# A nanobody against a DUF192 domain-containing protein

The starting design is a 123-residue nanobody that lies across strands, loops and a helix of its target, a DUF192 domain-containing protein.

Target sequence: MELPPPSAFAPPPLYAINQTRQVFLATDVRKADGFFRRLCGLLATPAREFGFGHGLWIQPSRGVHMLGMRYPIDAVYVDEHNRVVHIEPQLQPWRLGAICKAAVSVLELPAGAVAATETQVGDEICFWCAAG

Starting nanobody: QVQLVETGGGLVQAGGSLRLSCAASGSTSSILGVGWFRQAPGKEREFVATINWSGSGTYYADSVKGRFTISRDNGKNMVYLQMHSLKPEDTAIYYCAAAVKLKGGGTEGEIYWGQGTQVTVSS

Predicted structure:
């Protein structure tokens, strides 16, 4: 008897790379582009499952909320040219991040990732499929 | 084209140490980032460590932080993973990977993988 195939449709992981700094930002990025996924974000994800290497890319988005969250994150706001336009390092639970008119998406990373990678406003970000 | 070759794997007792090396060749000026990954039997490939190519910053998976150290030489074509306090849970094939920008003017790129080197930690 064949098991149900939810994993048969799992997308390959996405990579987020800071091209300017030449460093991986994340190597297992989930994309949140449906209404409920954008609304929920990381609420169901325990801190131990959102360590370095993981990311949540919320698209479209001009901001981020931490309502109901139990741990901080770094939020990287990206424009339509994949350029960083705003960063919220160590965004704390129960806070709202800025609304940034220039942003078209937000990449959420484990707290400390922005500092460790030296990511700054103006840097260019690449999002690539890991199919190779 | 970029080619990556990992060396330094082997069998080691729990609590022991190993140093993995990743040699990059080919169009290495197109590399945007390099990192170490691993895949244990029956599990998905997971991130281990990466190094900031333009600076000195390093970034580690929580499961290896404090035990593993990633570094690169001044020649920029060698990346190392120094592993200490090894546990049986660290048993995996370890891969070096490079993010490489494709020539062509766009934002496209590709992840190149080495063949991997086996690390086995016995109890």
């Amino acid at each position: 008897m064949e098991l149900p195939p939810p994993s048969a449709f799992a997308p390959p992981p996405l990579y987020a790379i800071n091209q300017t700094r030449q460093v991986f930002l994340a190597t297992d990025v989930r994309k949140a582009d449906g209404f409920f996924r954008r609304l929920c974000g990381l609420l169901a994800t325990p801190a131990r499952e959102f360590g370095f290497g993981h990311g949540l890319w919320i698209q479209p988005s001009r901001g981020v909320h931490m309502l109901g969250m139990r741990y901080p994150i770094d939020a990287v706001y990206v424009d339509e040219h994949n350029r960083v336009v705003h960063i919220e390092p160590q965004l704390q639970p129960w806070r709202l991040g800025a609304i940034c008119k220039a942003a078209v998406s937000v990449l959420e990373l484990p707290a400390g990732a922005v500092a460790a990678t030296e990511t700054q406003v103006g840097d260019e970000i690449c999002f690539w499929c890991a199919a190779g | 084209q970029v080619q990556l070759v990992e060396t330094g794997g082997g069998l080691v007792q729990a609590g022991g140490s190993l140093r993995l090396s990743c040699a990059a060749s080919g169009s290495t000026s197109s590399i945007l980032g390099v990192g170490w990954f691993r895949q244990a039997p029956g599990k998905e490939r997971e991130f281990v460590a990466t190094i900031n190519w333009s600076g000195s910053g390093t970034y580690y998976a929580d499961s290896v932080k404090g035990r593993f150290t990633i570094s690169r030489d001044n020649g920029k074509n060698m990346v190392y993973l120094q592993m200490h306090s090894l546990k049986p849970e660290d048993t995996a094939i370890y891969y070096c990977a490079a993010a490489v920008k494709l020539k062509g003017g766009g934002t496209e790129g590709e992840i190149y993988w080495g063949q991997g080197t086996q690390v086995t930690v016995s109890s």

All structures and binding outcomes here come from computation rather than measurement. Numbering runs sequentially along each chain, without an antibody scheme.

CDR1 makes backbone hydrogen bonds with target Gln22 and Val23. CDR2 reaches from that strand to the helix around target Thr117, while CDR3 covers target Tyr15, Ile17, Phe24 and Trp128. The binder's framework adds contacts through Phe37 and Phe47. Each trial mutates the parent, meaning the best binder so far.

## The CDR3 edge and the CDR2 face

Problem 1. Binder Gly109 only grazes target Trp128. Would Gly109 to Glu strengthen the binder's grip?

Solution. No, the predicted grip is far weaker. The variant cannot be placed reliably on the target. A charge may be poorly suited to this largely nonpolar patch.

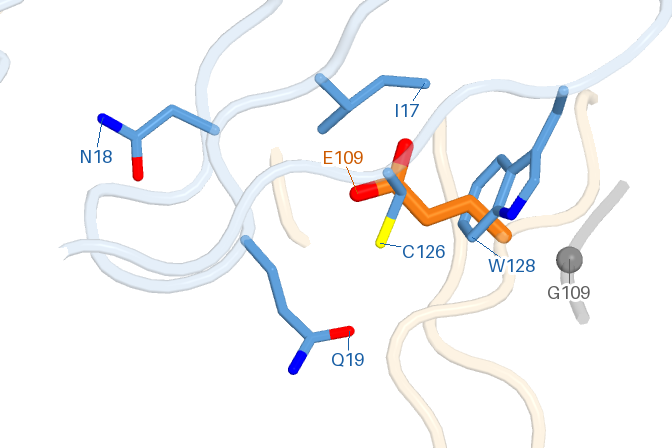
Gly109 to Glu, overlaid on the parent's pose, with the old residue gray, the new one orange and target residues, including Cys126 and Trp128, blue. In every panel, a dashed line is a polar contact in that particular model; some don't hold up in repeat predictions, and the text doesn't count them.

Problem 2. Binder Gly57 has no lasting target contact. True or false: Gly57 to Asp makes a weaker binder.

Solution. True, it is predicted to be much weaker. No dependable pose emerges, so repulsion from nearby target Glu118 is only a possible cause.

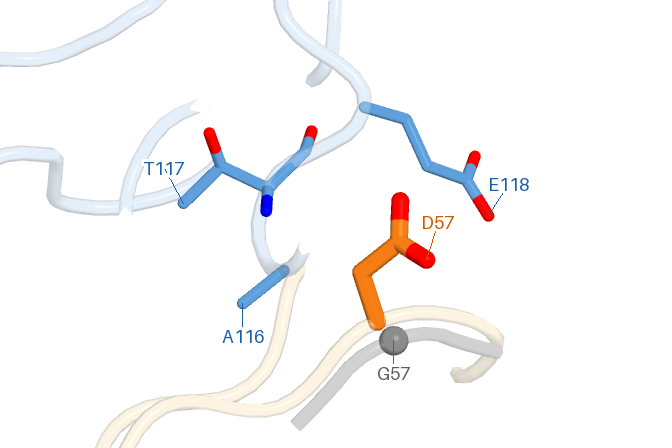
Gly57 to Asp, overlaid on the parent's pose beside target Ala116, Thr117 and Glu118.

Problem 3. Binder Gly57 lacks a steady partner, Tyr59 meets target Phe52, Ala113, Ala116 and Thr117, and binder Ala99 meets target Ile17, Phe24 and Trp128. Do Gly57 to Ile, Tyr59 to Leu and Ala99 to Phe together impair binding?

Solution. Yes, modelled binding is impaired. Ile57 reaches target Arg21, Val23, Thr117 and Glu118. Binder Leu59 keeps target Phe52 and Thr117, and Phe99 keeps alanine's partners. However, the pose shifts, and backbone hydrogen bonds to target Gln22 and Val23 disappear. That loss may outweigh the added packing, though no single mutation can be blamed.

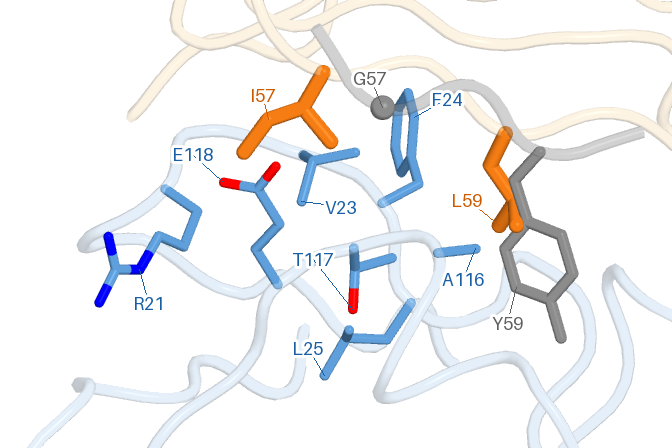
Tyr59 to Leu and Gly57 to Ile, with target residues including Arg21, Val23, Thr117 and Glu118.

Problem 4. Binder Ile51 brushes target Gln22 and Val23. Does Ile51 to Tyr give better affinity than the parent has?

Solution. No, predicted affinity is far poorer. The binding arrangement becomes uncertain, and contacts do not explain why.

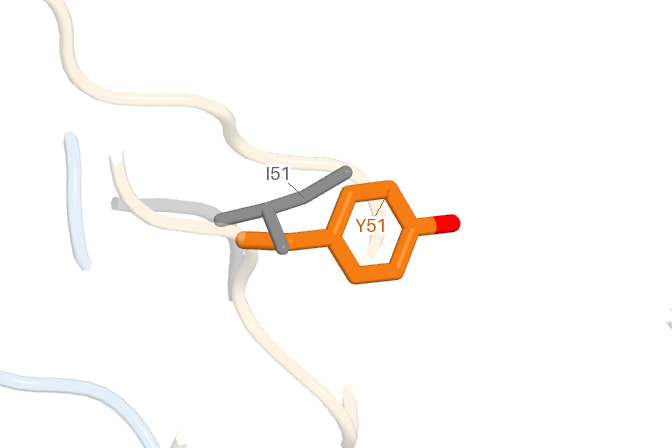
Ile51 to Tyr, with no target residue close enough to draw.

Problem 5. Binder Tyr59 rests against target Phe52, Ala113, Ala116 and Thr117. Would Tyr59 to Ile strengthen the grip?

Solution. Yes, it greatly strengthens predicted binding, and this variant becomes the parent. Ile59 keeps all those partners except Ala116. Binder Thr50 gains contact with target Val23 and a hydrogen bond to target Phe24's backbone, and binder Asn52 reaches target Arg21, although binder Trp53 loses its backbone bond to target Gln22. The smaller hydrophobic side chain probably lets CDR2 settle more snugly.

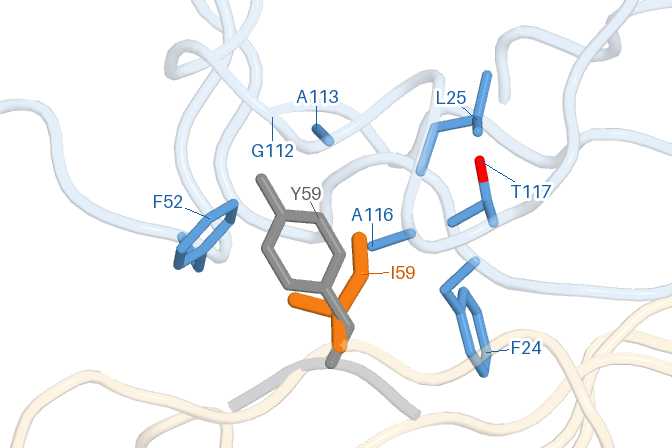
Tyr59 to Ile, with target residues including Phe52, Ala113 and Thr117.

## The aromatic patch and its surroundings

Problem 6. Binder Ile59 contacts target Phe52, Ala113 and Thr117. In CDR3, Gly109 skims target Trp128, and Ile111 meets target Tyr15 and Phe24. True or false: combining Ile59 to Leu, Gly109 to Tyr and Ile111 to Met makes a weaker binder.

Solution. False, it is predicted to be stronger, and all three mutations carry forward. Leu59 keeps the same partners, Tyr109 lies against target Cys126 and Trp128, and binder Met111 adds target Trp128. Some contacts elsewhere lapse, including binder Leu32's with Trp128. Better coverage of that tryptophan by CDR3 plausibly helps, but the individual effects are not separated.

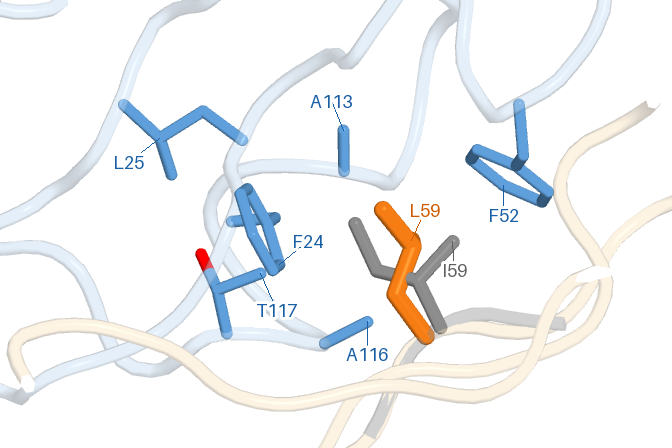
Ile59 to Leu, with target residues including Phe52, Ala113 and Thr117.

Problem 7. Binder Ile31 grazes target Gln22, Leu32 meets target Gln19, and Gly57 now brushes target Ala116, Thr117 and Glu118. Do Ile31 to Thr, Leu32 to Lys and Gly57 to His impair binding?

Solution. Yes, computed binding is severely impaired. Without a trustworthy pose the cause is unresolved, though histidine might crowd the target helix.

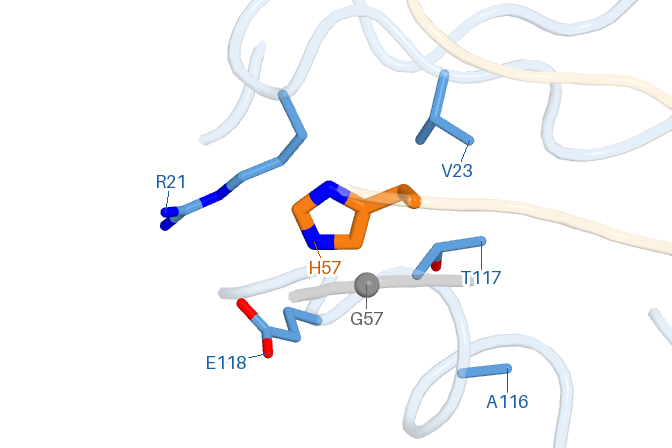
Gly57 to His, with target Arg21, Val23, Ala116, Thr117 and Glu118.

Problem 8. Binder Trp53 touches target Gln22 and shares a backbone hydrogen bond with target Arg21, while binder Ala99 touches target Phe24. Do Trp53 to Val and Ala99 to Phe give better affinity than the parent has?

Solution. Yes, predicted affinity is better, making this the new parent. Val53 keeps the backbone bond and nestles against target Arg21 and Gln22. Binder Phe99 spans target Ile17, Phe24, Cys126 and Trp128, and binder Asn52 regains a hydrogen bond to target Thr117's backbone. The ring likely fills hydrophobic space, but credit belongs to the pair. Phe99 also appears in the weaker variant of trial 3, so context seems to matter.

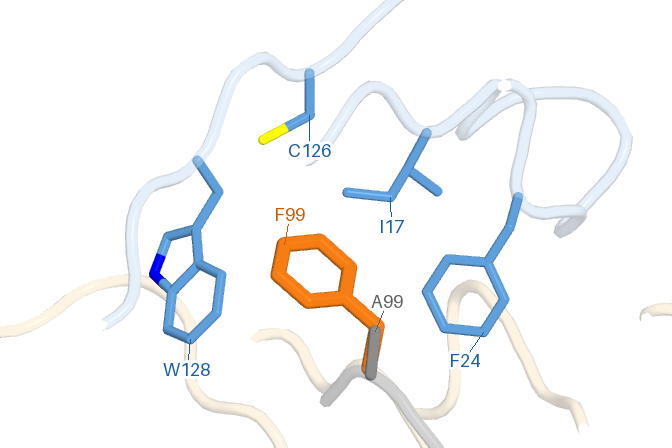
Ala99 to Phe, with target Ile17, Phe24, Cys126 and Trp128.

Problem 9. Binder Val34 lightly contacts target Gln22 and Phe24, and binder Met111 lies against target Tyr15, Phe24 and Trp128. Would Val34 to Ala with Met111 to Asp strengthen the grip?

Solution. No, the modelled grip weakens sharply. Ala34 keeps its faint contacts, but Asp111 retains only target Trp128, and binder Phe37 trades target Tyr15 for Phe24. A short, charged side chain among aromatic rings is the likelier cause, although Ala34 may contribute.

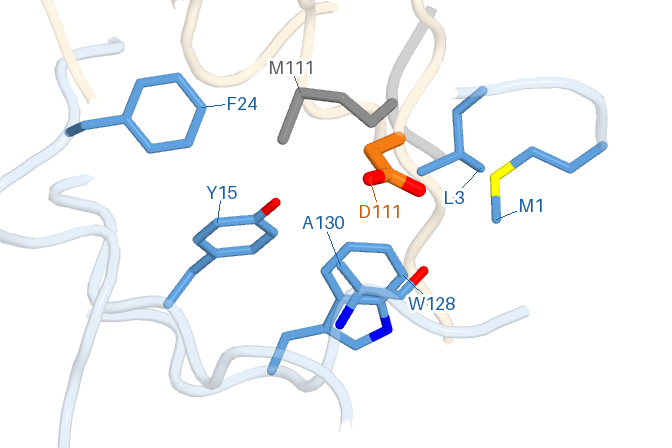
Met111 to Asp, with target residues including Tyr15, Phe24 and Trp128.

## The polar rim and neighboring contacts

Problem 10. Binder Ser54 just reaches target Glu118, and binder Tyr109 covers target Cys126 and Trp128. True or false: Ser54 to Arg with Tyr109 to Phe makes a weaker binder.

Solution. False; predicted binding hardly shifts, and the parent stays. Arg54 forms a salt bridge with target Glu118. Phe109 keeps tyrosine's partners, adding target Gln19 and a hydrogen bond from its backbone to target Trp128. The tyrosine hydroxyl looks dispensable and the salt bridge of little value, unless their effects cancel.

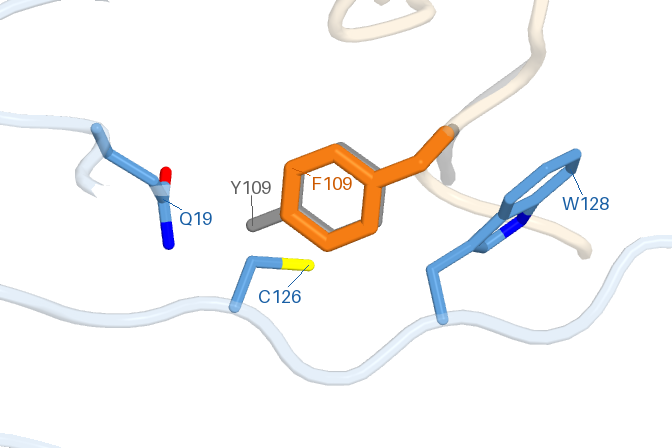
Tyr109 to Phe, with target Gln19, Cys126 and Trp128.

Problem 11. Binder Leu32 meets target Gln19, and binder Gly35 skims target Phe24. Binder Asn52 touches target Arg21 and Val23 and hydrogen-bonds to target Glu118 and the Thr117 backbone. Do Leu32 to Gly, Gly35 to Tyr and Asn52 to Gly impair binding?

Solution. Yes, binding is expected to suffer greatly. No reliable complex emerges. Losing asparagine's hydrogen bonds or forcing a ring into glycine's space could each be responsible.

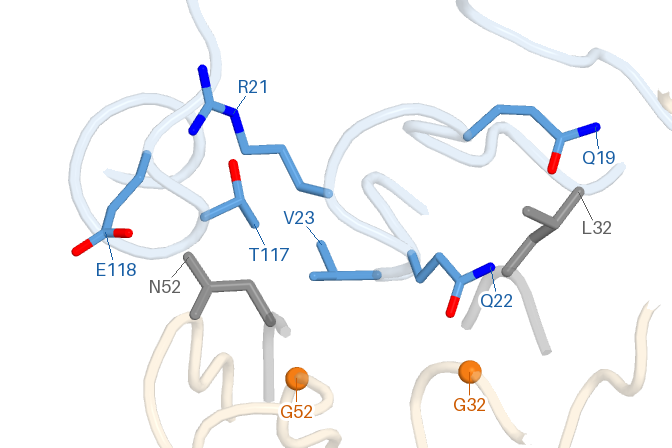
Asn52 to Gly and Leu32 to Gly, with target residues including Gln19, Arg21, Thr117 and Glu118.

Problem 12. Binder Val34 brushes target Gln22 and Phe24, while binder Asn52 links target Arg21, Val23, Thr117 and Glu118. Do Val34 to Ile and Asn52 to His give better affinity than the parent has?

Solution. No, computed affinity is much poorer. Ile34 has no steady partner, His52 touches only target Gln22, and binder Thr50 loses target Val23 and its hydrogen bond to target Phe24. The bulkier pair appears to dismantle CDR2's hydrogen-bond network.

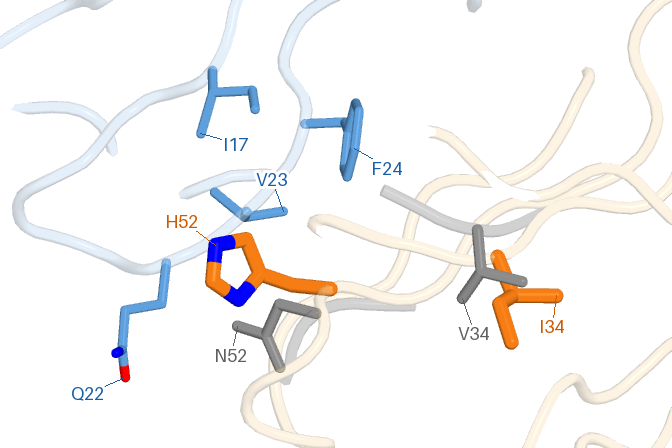
Asn52 to His and Val34 to Ile, with the parent overlaid on the new pose beside target Ile17, Gln22, Val23 and Phe24.

Problem 13. Binder Ile31 and Glu110 graze target Gln22 and Trp128 respectively, and binder Leu59 meets target Phe52, Ala113 and Thr117. Would Ile31 to Asn, Leu59 to Asn and Glu110 to Thr strengthen the grip?

Solution. No, the predicted grip is far weaker. The variant's placement is uncertain. A polar amide in leucine's hydrophobic niche is one plausible cause.

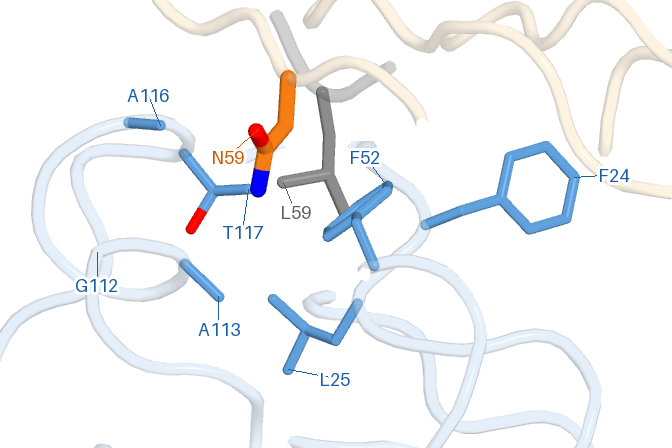
Leu59 to Asn, with target residues including Phe52, Ala113 and Thr117.

Problem 14. Binder Thr58 shares a backbone hydrogen bond with target Ala116, binder Leu59 sits against target Phe52 and the helix, and binder Tyr109 covers target Cys126 and Trp128. True or false: combining Thr58 to Glu, Leu59 to Tyr and Tyr109 to Leu makes a weaker binder.

Solution. True, it is modelled as much weaker. There is no dependable pose to inspect. Restoring Tyr59 may undo the gain of trial 5, though the other mutations could also hurt.

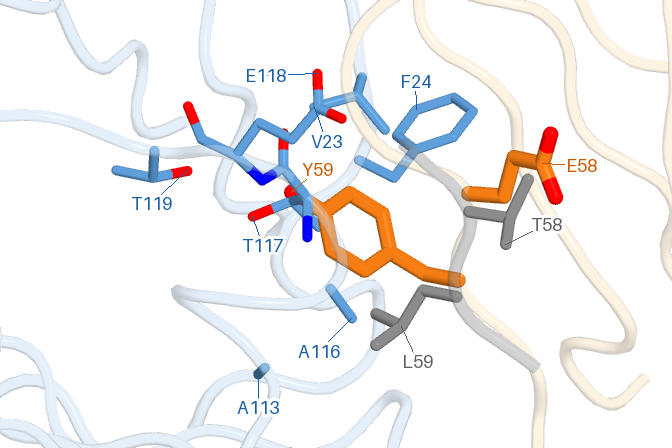
Leu59 to Tyr and Thr58 to Glu, overlaid on the parent's pose near target Ala113, Ala116, Thr117 and Glu118.

Problem 15. Binder Leu32 contacts target Gln19, and binder Ser56 hydrogen-bonds to target Glu118. Do Leu32 to Ser and Ser56 to Arg impair binding?

Solution. No; predicted binding is left about intact, and the parent is kept. Ser32 still touches target Gln19, while Arg56 forms a salt bridge with target Glu118, which also gains a hydrogen bond from binder Ser54. Exchanging one polar contact for another probably gains little.

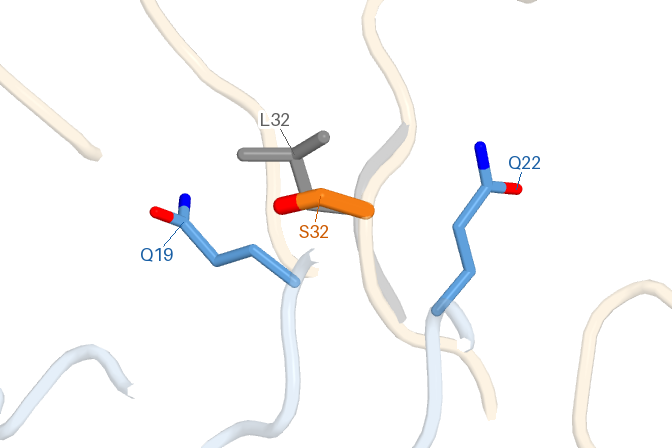
Leu32 to Ser, with target Gln19 and Gln22.

## The whole interface

The best design comes from trial 8 and is predicted to bind far better than the start. It carries Trp53 to Val, Tyr59 to Leu, Ala99 to Phe, Gly109 to Tyr and Ile111 to Met.

Final sequence: QVQLVETGGGLVQAGGSLRLSCAASGSTSSILGVGWFRQAPGKEREFVATINVSGSGTLYADSVKGRFTISRDNGKNMVYLQMHSLKPEDTAIYYCAAFVKLKGGGTEYEMYWGQGTQVTVSS

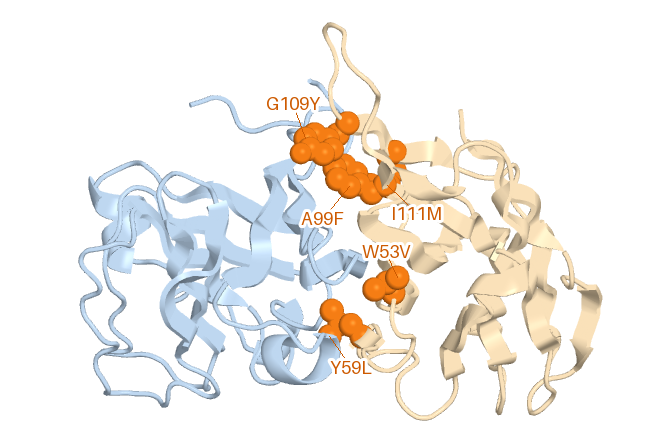
The final complex, with the target pale blue, the binder pale orange and side chains that differ from the start as orange spheres.

The predictions favor large nonpolar or aromatic side chains over target Tyr15, Ile17, Phe24, Cys126 and Trp128, supplied here by binder Phe99, Met111 and a ring at position 109. Against target Phe52, Ala113 and Thr117, they favor Ile or Leu at binder position 59 over Tyr. Between these patches, they favor keeping the compact hydrogen-bonding side chains of binder Thr50 and Asn52, along with the backbone bonds at binder positions 53 and 58.

Variants adding salt bridges to target Glu118 show no clear predicted gain. The predictions disfavor acidic residues at binder positions 57 and 109 and Tyr at 51. With less certainty, because the mutations come in groups, they also disfavor Asp at 111, Asn at 59, bulk at 57 and replacing the binder's Asn52.